# Swap by swap: a nanobody against MraZ

The target is the transcriptional regulator MraZ, from the Bacteroidota/Chlorobiota group.

Target sequence: MTFFQGSEEYVLDNKGRVTIPPYMRRALSPEARETFTITRGVRKCIIAYPIDQWEKIQHKLMELNPFNPENDKIITFLTMFCKEVTLDAQNRILIPKDLLTYAKIDTKALIVGKIDHIEIWNPEEFARIYSFDEEEYAQIFEKVLGTNHYNNQESKYEANEPKQV

Starting nanobody, numbered sequentially along the chain: EVQLLESGGGLVQPGGSLRLSCAASGRKLNFEFVAWFRQAPGKERELVSEIDNDDDKDYADSVKGRFTISRDNSKNTLYLQMNSLKPEDTAVYYCNAMWDTPIRDRNYWGQGTLVTVSS

Structure prediction before any mutation:
């Protein structure tokens, strides 16, 4: 099962190609064919879904009521800036200049695993947005995960699920 | 339909020279990157040299100063001039081209041409 985690900083080459970390590449399913759909993130970043994971997002988008204005904005935002990019033989993807500009990425990129997708960030923007003091982080952690407020033990399927394709 | 056809491989003595050619056939395409890769027996395929559509060139350290990449866009042909050949250069050499469009990229590979450097 696809699960991206960790982070790594890379320097882009002068053409806008960035390396994808080996451990994130190993998390790709064969169905991804080493290909990502990349687009603008909600924040100033680039989101990269393997094409098999992007297909799941597409199905969810197809189920939205298109007459709801918020749904229309989400559909439009996610789809209008999409591009499919494939890992080259040196394990890099070519990022279009307009996505780099949107994300404020110049020479350095932070590659962040986000479970079913990867995010590509300006490192300083990432630090600014995800900068917590220790007490603030502890409060968020406790609110979301603390005291087992979410005490739904996984279904028997989820407890020790083997990887799936 | 795009095909890449390599030619110019063969047997050469150490210190010799060869010129590889890669002709694109089918349709004319604007390739973003064109490259030579090589694969020696039992080894991983490795980049030898690449050239982009602005004629910016890059070389593997092992071939710098000995190999020269060039292309002729009017003929849709990529070249690799290989000088001062060493036995370590023995490999199948592959042409690779990347076509980039606003909505996707695509990669094409040739079938390869064998270069043997041997006394």
């Amino acid at each position: 099962m696809t699960f991206f985690q960790g982070s790594e900083e890379y320097v882009l080459d002068n053409k806008g190609r960035v390396t994808i970390p080996p451990y994130m590449r190993r998390a790709l399913s064969p169905e991804a064919r080493e290909t990502f759909t990349i687009t603008r993130g909600v924040r100033k970043c680039i989101i990269a879904y393997p094409i098999d994971q992007w297909e799941k997002i597409q199905h969810k988008l197809m189920e939205l009521n298109p007459f709801n204005p918020e749904n229309d904005k989400i559909i439009t935002f996610l789809t209008m800036f999409c591009k499919e990019v494939t890992l080259d033989a040196q394990n890099r993807i070519l990022i279009p200049k307009d996505l780099l500009t949107y994300a404020k990425i110049d020479t350095k990129a932070l590659i962040v695993g986000k479970i079913d997708h990867i995010e590509i960030w300006n490192p300083e923007e990432f630090a600014r947005i995800y900068s917590f003091d220790e007490e603030e982080y502890a409060q968020i952690f406790e609110k979301v995960l603390g005291t087992n407020h979410y005490n739904n033990q996984e279904s028997k399927y989820e407890a020790n699920e083997p990887k799936q394709v | 339909e795009v095909q890449l056809l390599e030619s110019g491989g063969g047997l050469v003595q150490p210190g010799g020279s060869l010129r590889l050619s890669c002709a694109a056939s089918g349709r004319k395409l604007n390739f973003e990157f064109v490259a030579w890769f090589r694969q020696a027996p039992g080894k991983e395929r490795e980049l030898v040299s690449e050239i982009d559509n602005d004629d910016d060139k890059d070389y593997a350290d092992s071939v710098k100063g000995r190999f020269t990449i060039s292309r002729d866009n009017s003929k849709n042909t990529l070249y690799l001039q290989m000088n001062s050949l060493k036995p370590e250069d023995t490999a199948v050499y592959y042409c690779n081209a990347m076509w980039d469009t606003p909505i996707r990229d695509r990669n094409y590979w040739g079938q390869g041409t064998l270069v043997t450097v041997s006394s």

Every structure and every effect on binding described here is a computed prediction, and none is a measurement.

## E50Y, D100E, P102Y and I103E

Together, E50Y, D100E, P102Y and I103E cause a large predicted loss, and the nanobody cannot be placed reliably on the target. In the starting design, its E50 and D100 form salt bridges with target R17 and K83, while I103 hydrogen-bonds to target E84, backbone to backbone. Removing one charge and lengthening the side chain carrying another could both hurt.

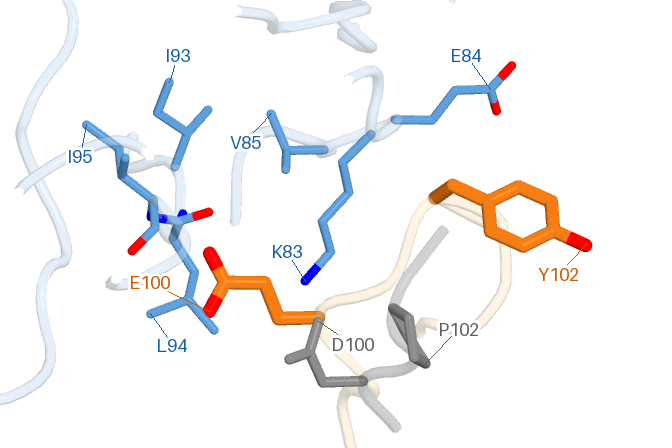
D100E and P102Y near target K83, E84 and L94, overlaid on the earlier pose, with old side chains gray, new ones orange and target residues blue. In every panel, a dashed line is a polar contact in that particular model; a bond that most other predictions lack is treated as absent in the text.

## F33D and T101D

With F33D and T101D, predicted affinity falls sharply and no trustworthy pose emerges. The binder's F33 normally rests against target K15 and R17, and T101 makes a backbone hydrogen bond to target K83. Aspartates might seem to suit these basic neighbours, but cannot reproduce a ring's broad contact.

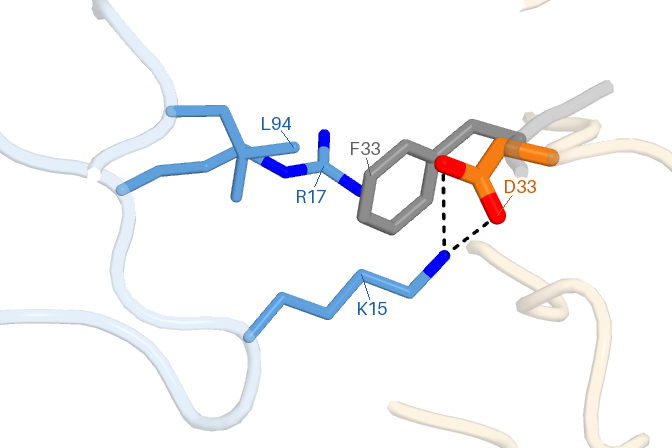
F33D with target K15, R17 and L94.

## E50D and D52E

The E50D and D52E mutant is a much poorer predicted binder, with an uncertain pose. The original acids pair with target R17 and K15, respectively. Both swaps preserve charge, which suggests that reach matters too: a salt bridge needs its carboxylate in the right spot.

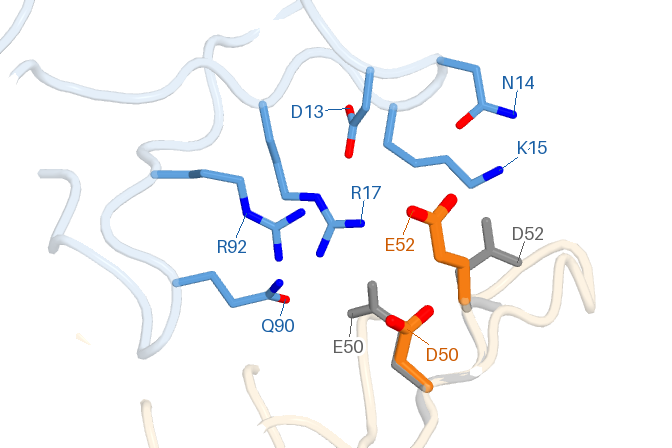
D52E and E50D near target K15, R17 and R92, overlaid on the earlier pose.

## F33Y and P102V

Predicted binding is far weaker with F33Y and P102V, and the complex no longer models convincingly. Tyrosine adds a hydroxyl to the ring lying against target K15 and R17. Valine replaces a CDR3 proline that only grazes target C82 and K83. Either crowding or an altered loop shape could be responsible.

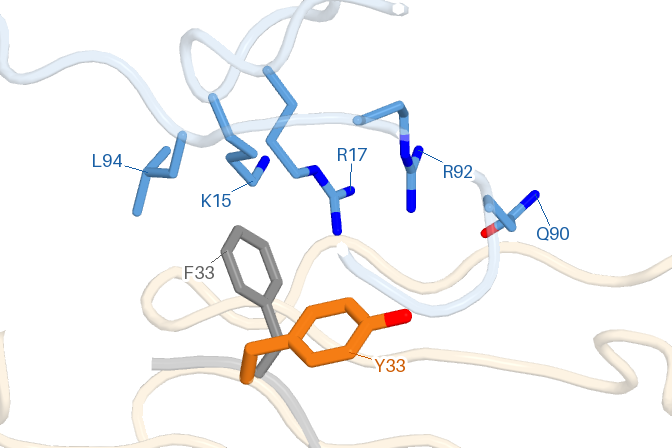
F33Y near target K15, R17 and L94, overlaid on the earlier pose.

## E50D and T101G

Pairing E50D with T101G brings a large predicted loss and no dependable pose. The shorter acid may struggle to reach target R17, while glycine may loosen the backbone that bonds to target K83.

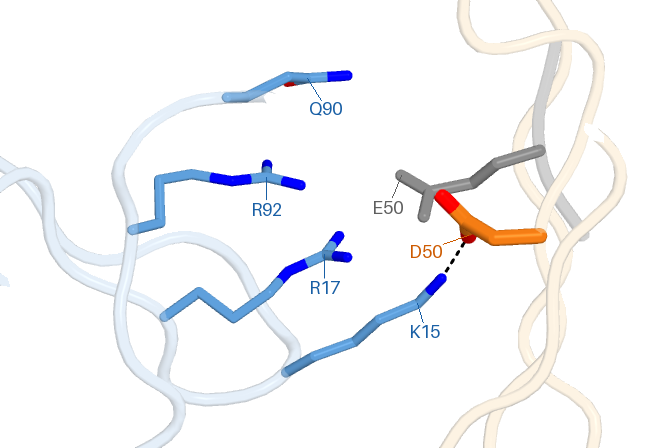
E50D with target K15, R17 and R92.

## E50Q, D56I, T101S and D105F

Predicted affinity falls steeply with E50Q, D56I, T101S and D105F, leaving the binding mode unresolved. The first two swaps remove the charges that pair with target R17 and K15, a plausible cost. D105F also puts a bulky ring where the binder lies along target E84, V85 and T86.

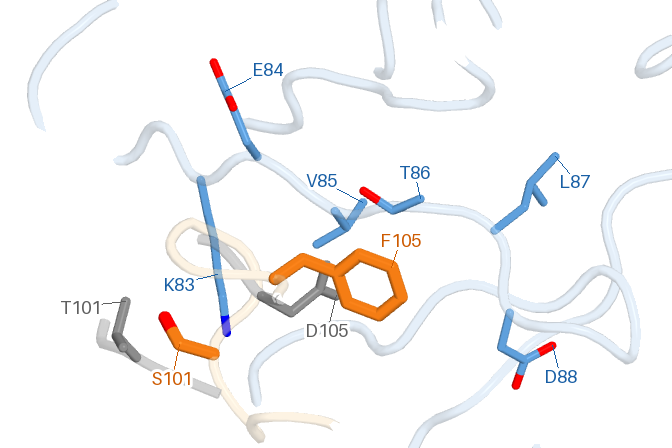
D105F and T101S near target K83 through D88, overlaid on the earlier pose.

## K57T, P102S and N107I

The mutant carrying K57T, P102S and N107I is a better predicted binder. The binder's N107 had no stable contact, whereas I107 settles against target T86 and D88. Position 57 stays off the target, and S102 brushes it as lightly as the proline did. The added packing is the likeliest explanation, though it is not tested alone. All three swaps enter the working design.

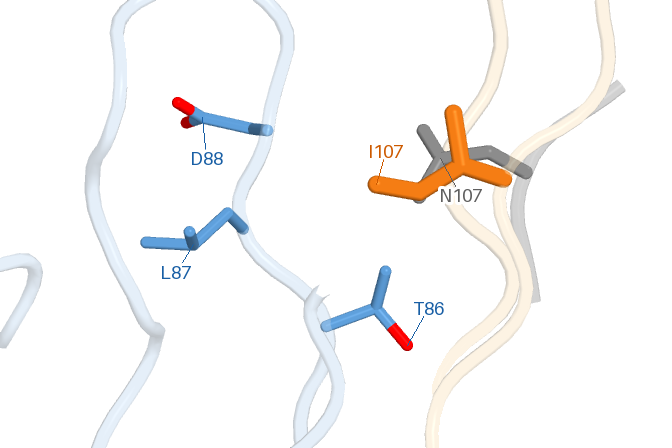
N107I with target T86, L87 and D88.

## F33Y and T101I

Against the new working design, F33Y with T101I gives a large predicted loss and no credible pose. The binder's F33 now touches target L94 as well as K15 and R17, and may have little room for a hydroxyl. Isoleucine keeps the branching of T101 but adds bulk near the backbone bond to target K83.

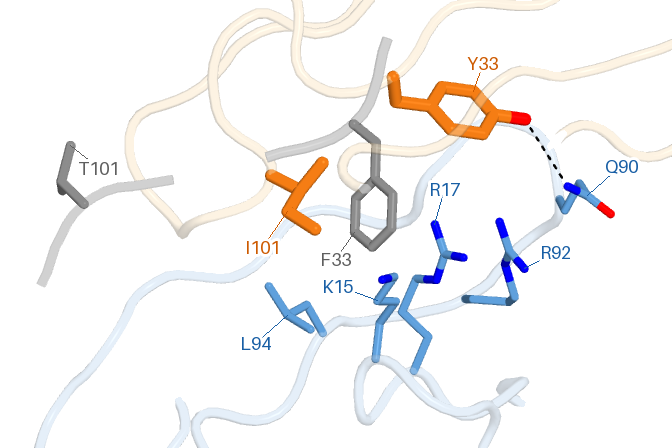
F33Y and T101I, with target K15, R17 and L94 among the residues drawn.

## T101S, D105L and R106K

Predicted binding is much weaker with T101S, D105L and R106K, and the nanobody's placement becomes uncertain. Its R106 has no lasting target contact, but T101 and D105 hydrogen-bond along target K83, E84 and T86. New side chains can disturb even backbone bonds by changing a loop's preferred shape.

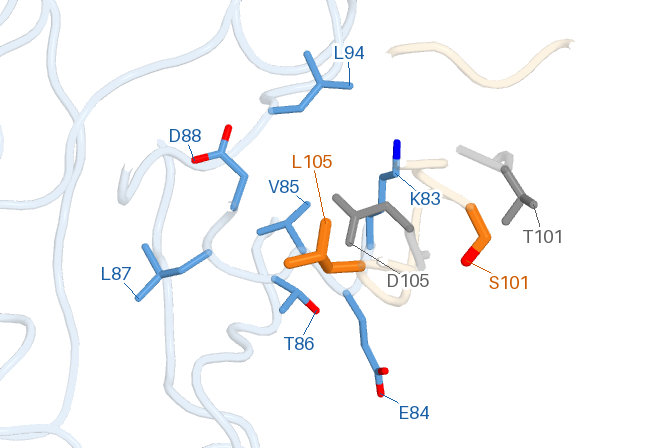
D105L and T101S near target K83 through D88 and L94, overlaid on the earlier pose.

## E50L, D52Y and T101I

Combining E50L, D52Y and T101I yields a far poorer predicted binder that finds no reliable pose. Neither leucine nor tyrosine can replace the salt bridges to target R17 and K15, and T101I may add strain beside target K83.

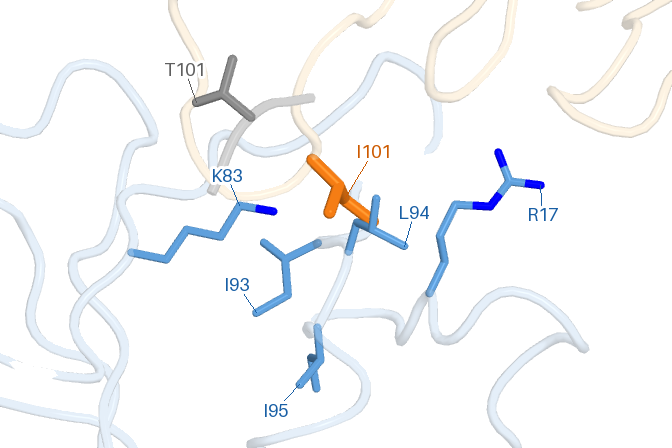
T101I near target K83, I93 and L94, overlaid on the earlier pose.

## I103V and D105T

With I103V and D105T, predicted affinity rises. Both binder positions keep their backbone hydrogen bonds with target E84, and T105 retains the bond to the backbone of target T86, although the packing against V85 goes.

Valine and threonine favor extended backbones, which may suit pairing with this target strand. Removing a negative charge near target E84 could also help. The working design takes both swaps.

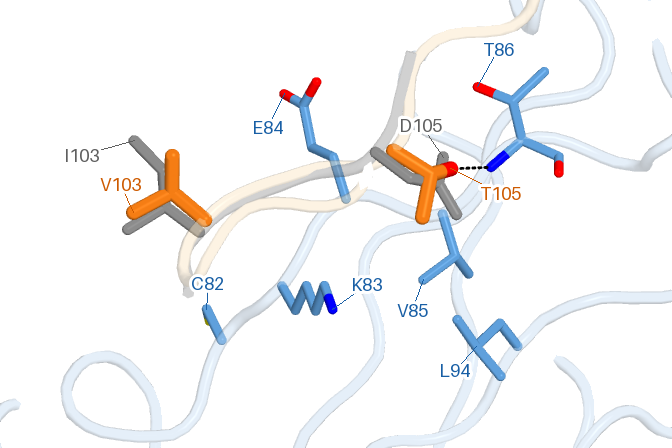
D105T and I103V with target C82 through T86 and L94.

## E50W and V103Y

The E50W and V103Y swaps produce a large predicted loss, with no well-defined complex. In the working design, E50 bridges to both target R17 and R92, and tryptophan offers them no negative charge. Tyrosine also brings a large ring to the stretch paired with target E84.

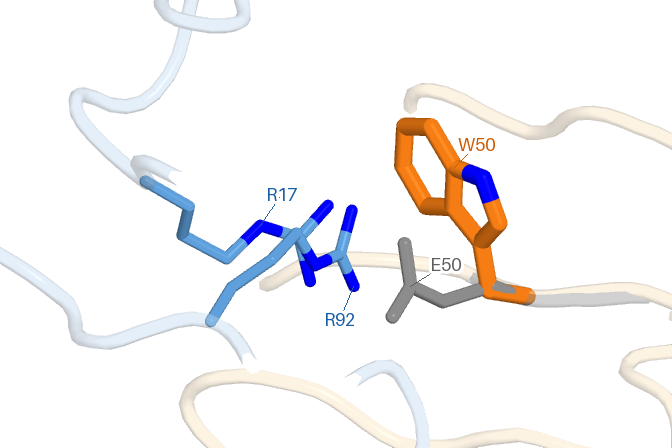
E50W near target R17 and R92, overlaid on the earlier pose.

## F33E, T101S and I107L

Predicted binding is weaker with F33E, T101S and I107L, though the mutant still docks. E33 trades the ring's packing for a salt bridge with target R17. S101 keeps the backbone bond to target K83, and L107 touches target D88 where I107 touched T86.

Elsewhere, the binder's E50 loses its bridge to R17, D56 its bridge to K15, and L47 its contact with target Q90. The new acid may simply compete with E50 for the same arginine.

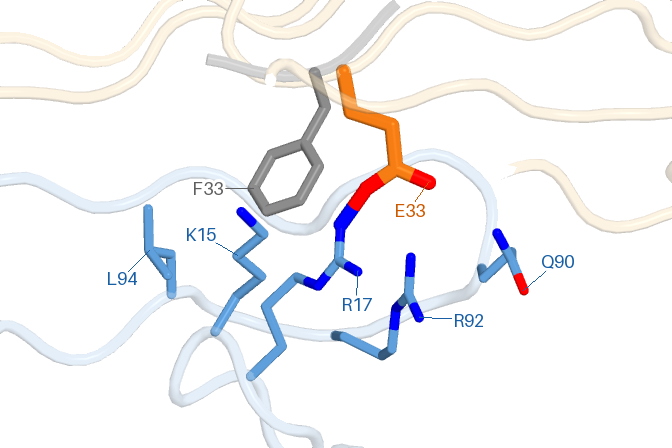
F33E with target K15, R17, Q90 and R92.

## V34M, D55G and M98L

Together, V34M, D55G and M98L deliver a predicted gain. Binder positions 34 and 55 make no persistent target contact before or after, and L98 only skims target D88 and L94, where M98 packed against L94. The contacts do not explain the gain, which may come from loop shape. All three swaps are carried forward.

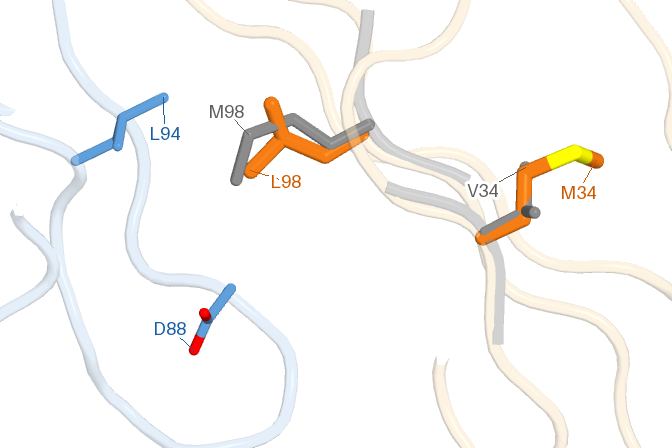
M98L and V34M with target D88 and L94.

## E50D, N96G, S102N and I107L

Predicted affinity falls a long way with E50D, N96G, S102N and I107L, and the pose cannot be trusted. The swaps shorten the acid serving target R17 and R92 and reshape the side chain against target T86 and D88. Binder positions 96 and 102 had little or no target contact, so any effect there is probably indirect.

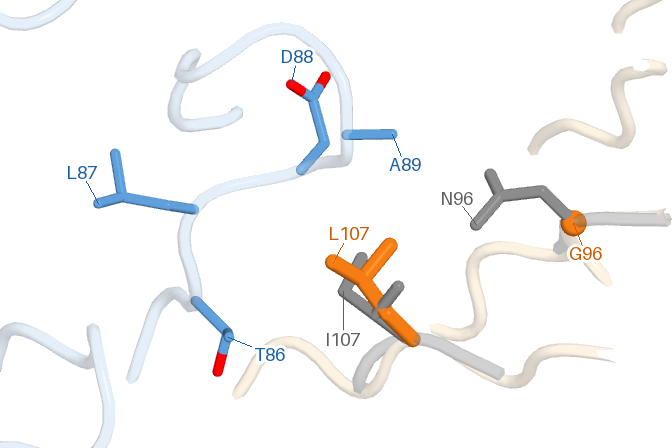
I107L and N96G near target T86 through A89, overlaid on the earlier pose.

## T101N and I107Y

The T101N and I107Y mutant is a much poorer predicted binder. Local contacts survive: N101 makes the backbone bond to target K83, and Y107 lies against target T86 and D88. However, the binder's F33 loses target L94, while E50 and D54 lose salt bridges to target R92 and K15. The larger side chains may shift the nanobody enough to loosen these other contacts.

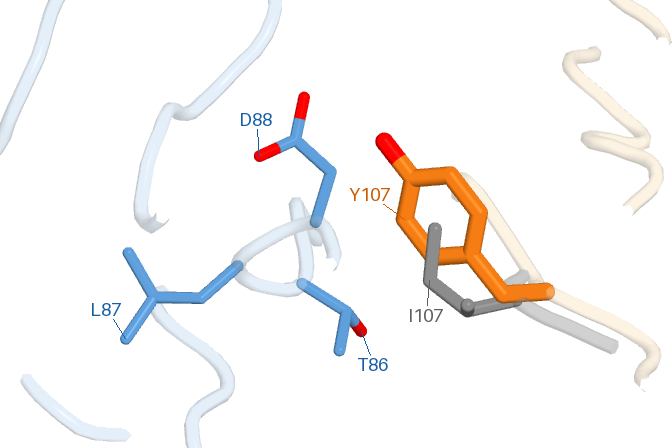
I107Y with target T86, L87 and D88.

## N96I, D100N and R104N

A large predicted loss follows N96I, D100N and R104N, with no convincing placement. The binder's D100 pairs with target K83 and touches L94, and asparagine keeps its shape but drops its charge. R104N removes a long, positive side chain lying against target E84. Either could matter, as could an indirect effect from position 96, which sits off the target.

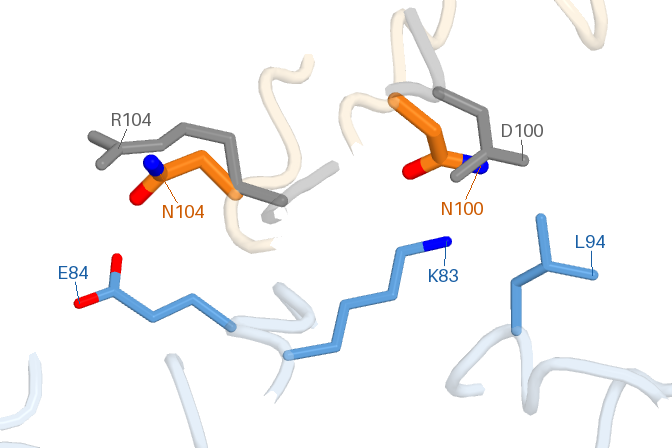
D100N and R104N near target K83, E84 and L94, overlaid on the earlier pose.

## L29V, N53K, W99E and V103Q

Predicted binding is stronger with L29V, N53K, W99E and V103Q. The first three positions have no consistent target contact in either design, and Q103 keeps the backbone bond that V103 made with target E84. Contacts at these sites do not account for the gain. All four swaps join the working design.

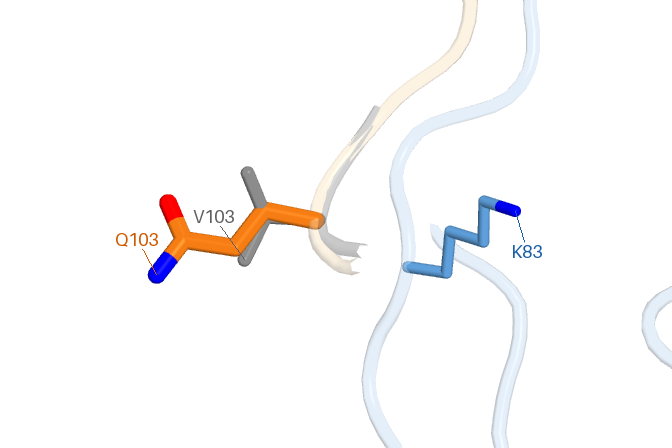
V103Q with target K83.

## What the predictions favor against MraZ

That last mutant is the best overall, a far better predicted binder than the start, with a confidently modelled interface.

Final sequence: EVQLLESGGGLVQPGGSLRLSCAASGRKVNFEFMAWFRQAPGKERELVSEIDKDGDTDYADSVKGRFTISRDNSKNTLYLQMNSLKPEDTAVYYCNALEDTSQRTRIYWGQGTLVTVSS

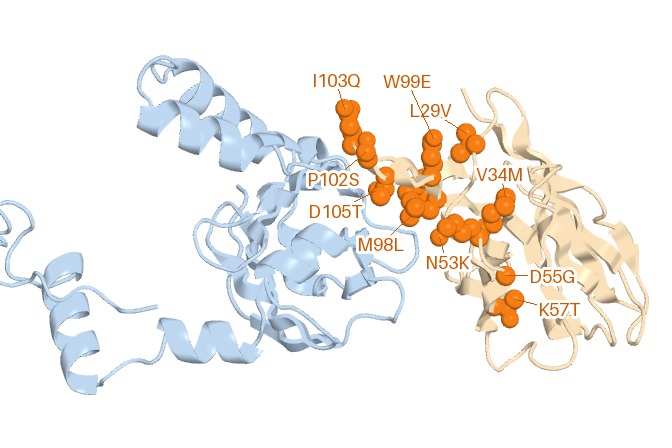
The whole final complex, with the target pale blue, the binder pale orange and side chains that differ from the start as orange spheres.

The predictions favor acids facing the target's basic residues: binder E50 for R17 and R92, D52 and D56 for K15, and D100 for K83. Phenylalanine suits binder position 33, against target K15, R17 and L94. In the framework, F37 and W109 cover target A89, and L47 meets Q90.

They also favor a CDR3 that hydrogen-bonds along the target strand from K83 to T86. Threonine suits binder positions 101 and 105, while 103 accommodates isoleucine, valine or glutamine. The binder's R104 forms a salt bridge with target E84, and I107 supplies compact packing against target T86 and D88.

The changes to avoid are replacing binder F33, E50 or T101, even with close relatives, neutralizing or resizing the other bridging acids, and putting aromatic rings along the CDR3 contact stretch. Every mutant that does so is a poorer predicted binder. Because swaps always come in groups, these are recurring patterns, and no single swap's effect is isolated.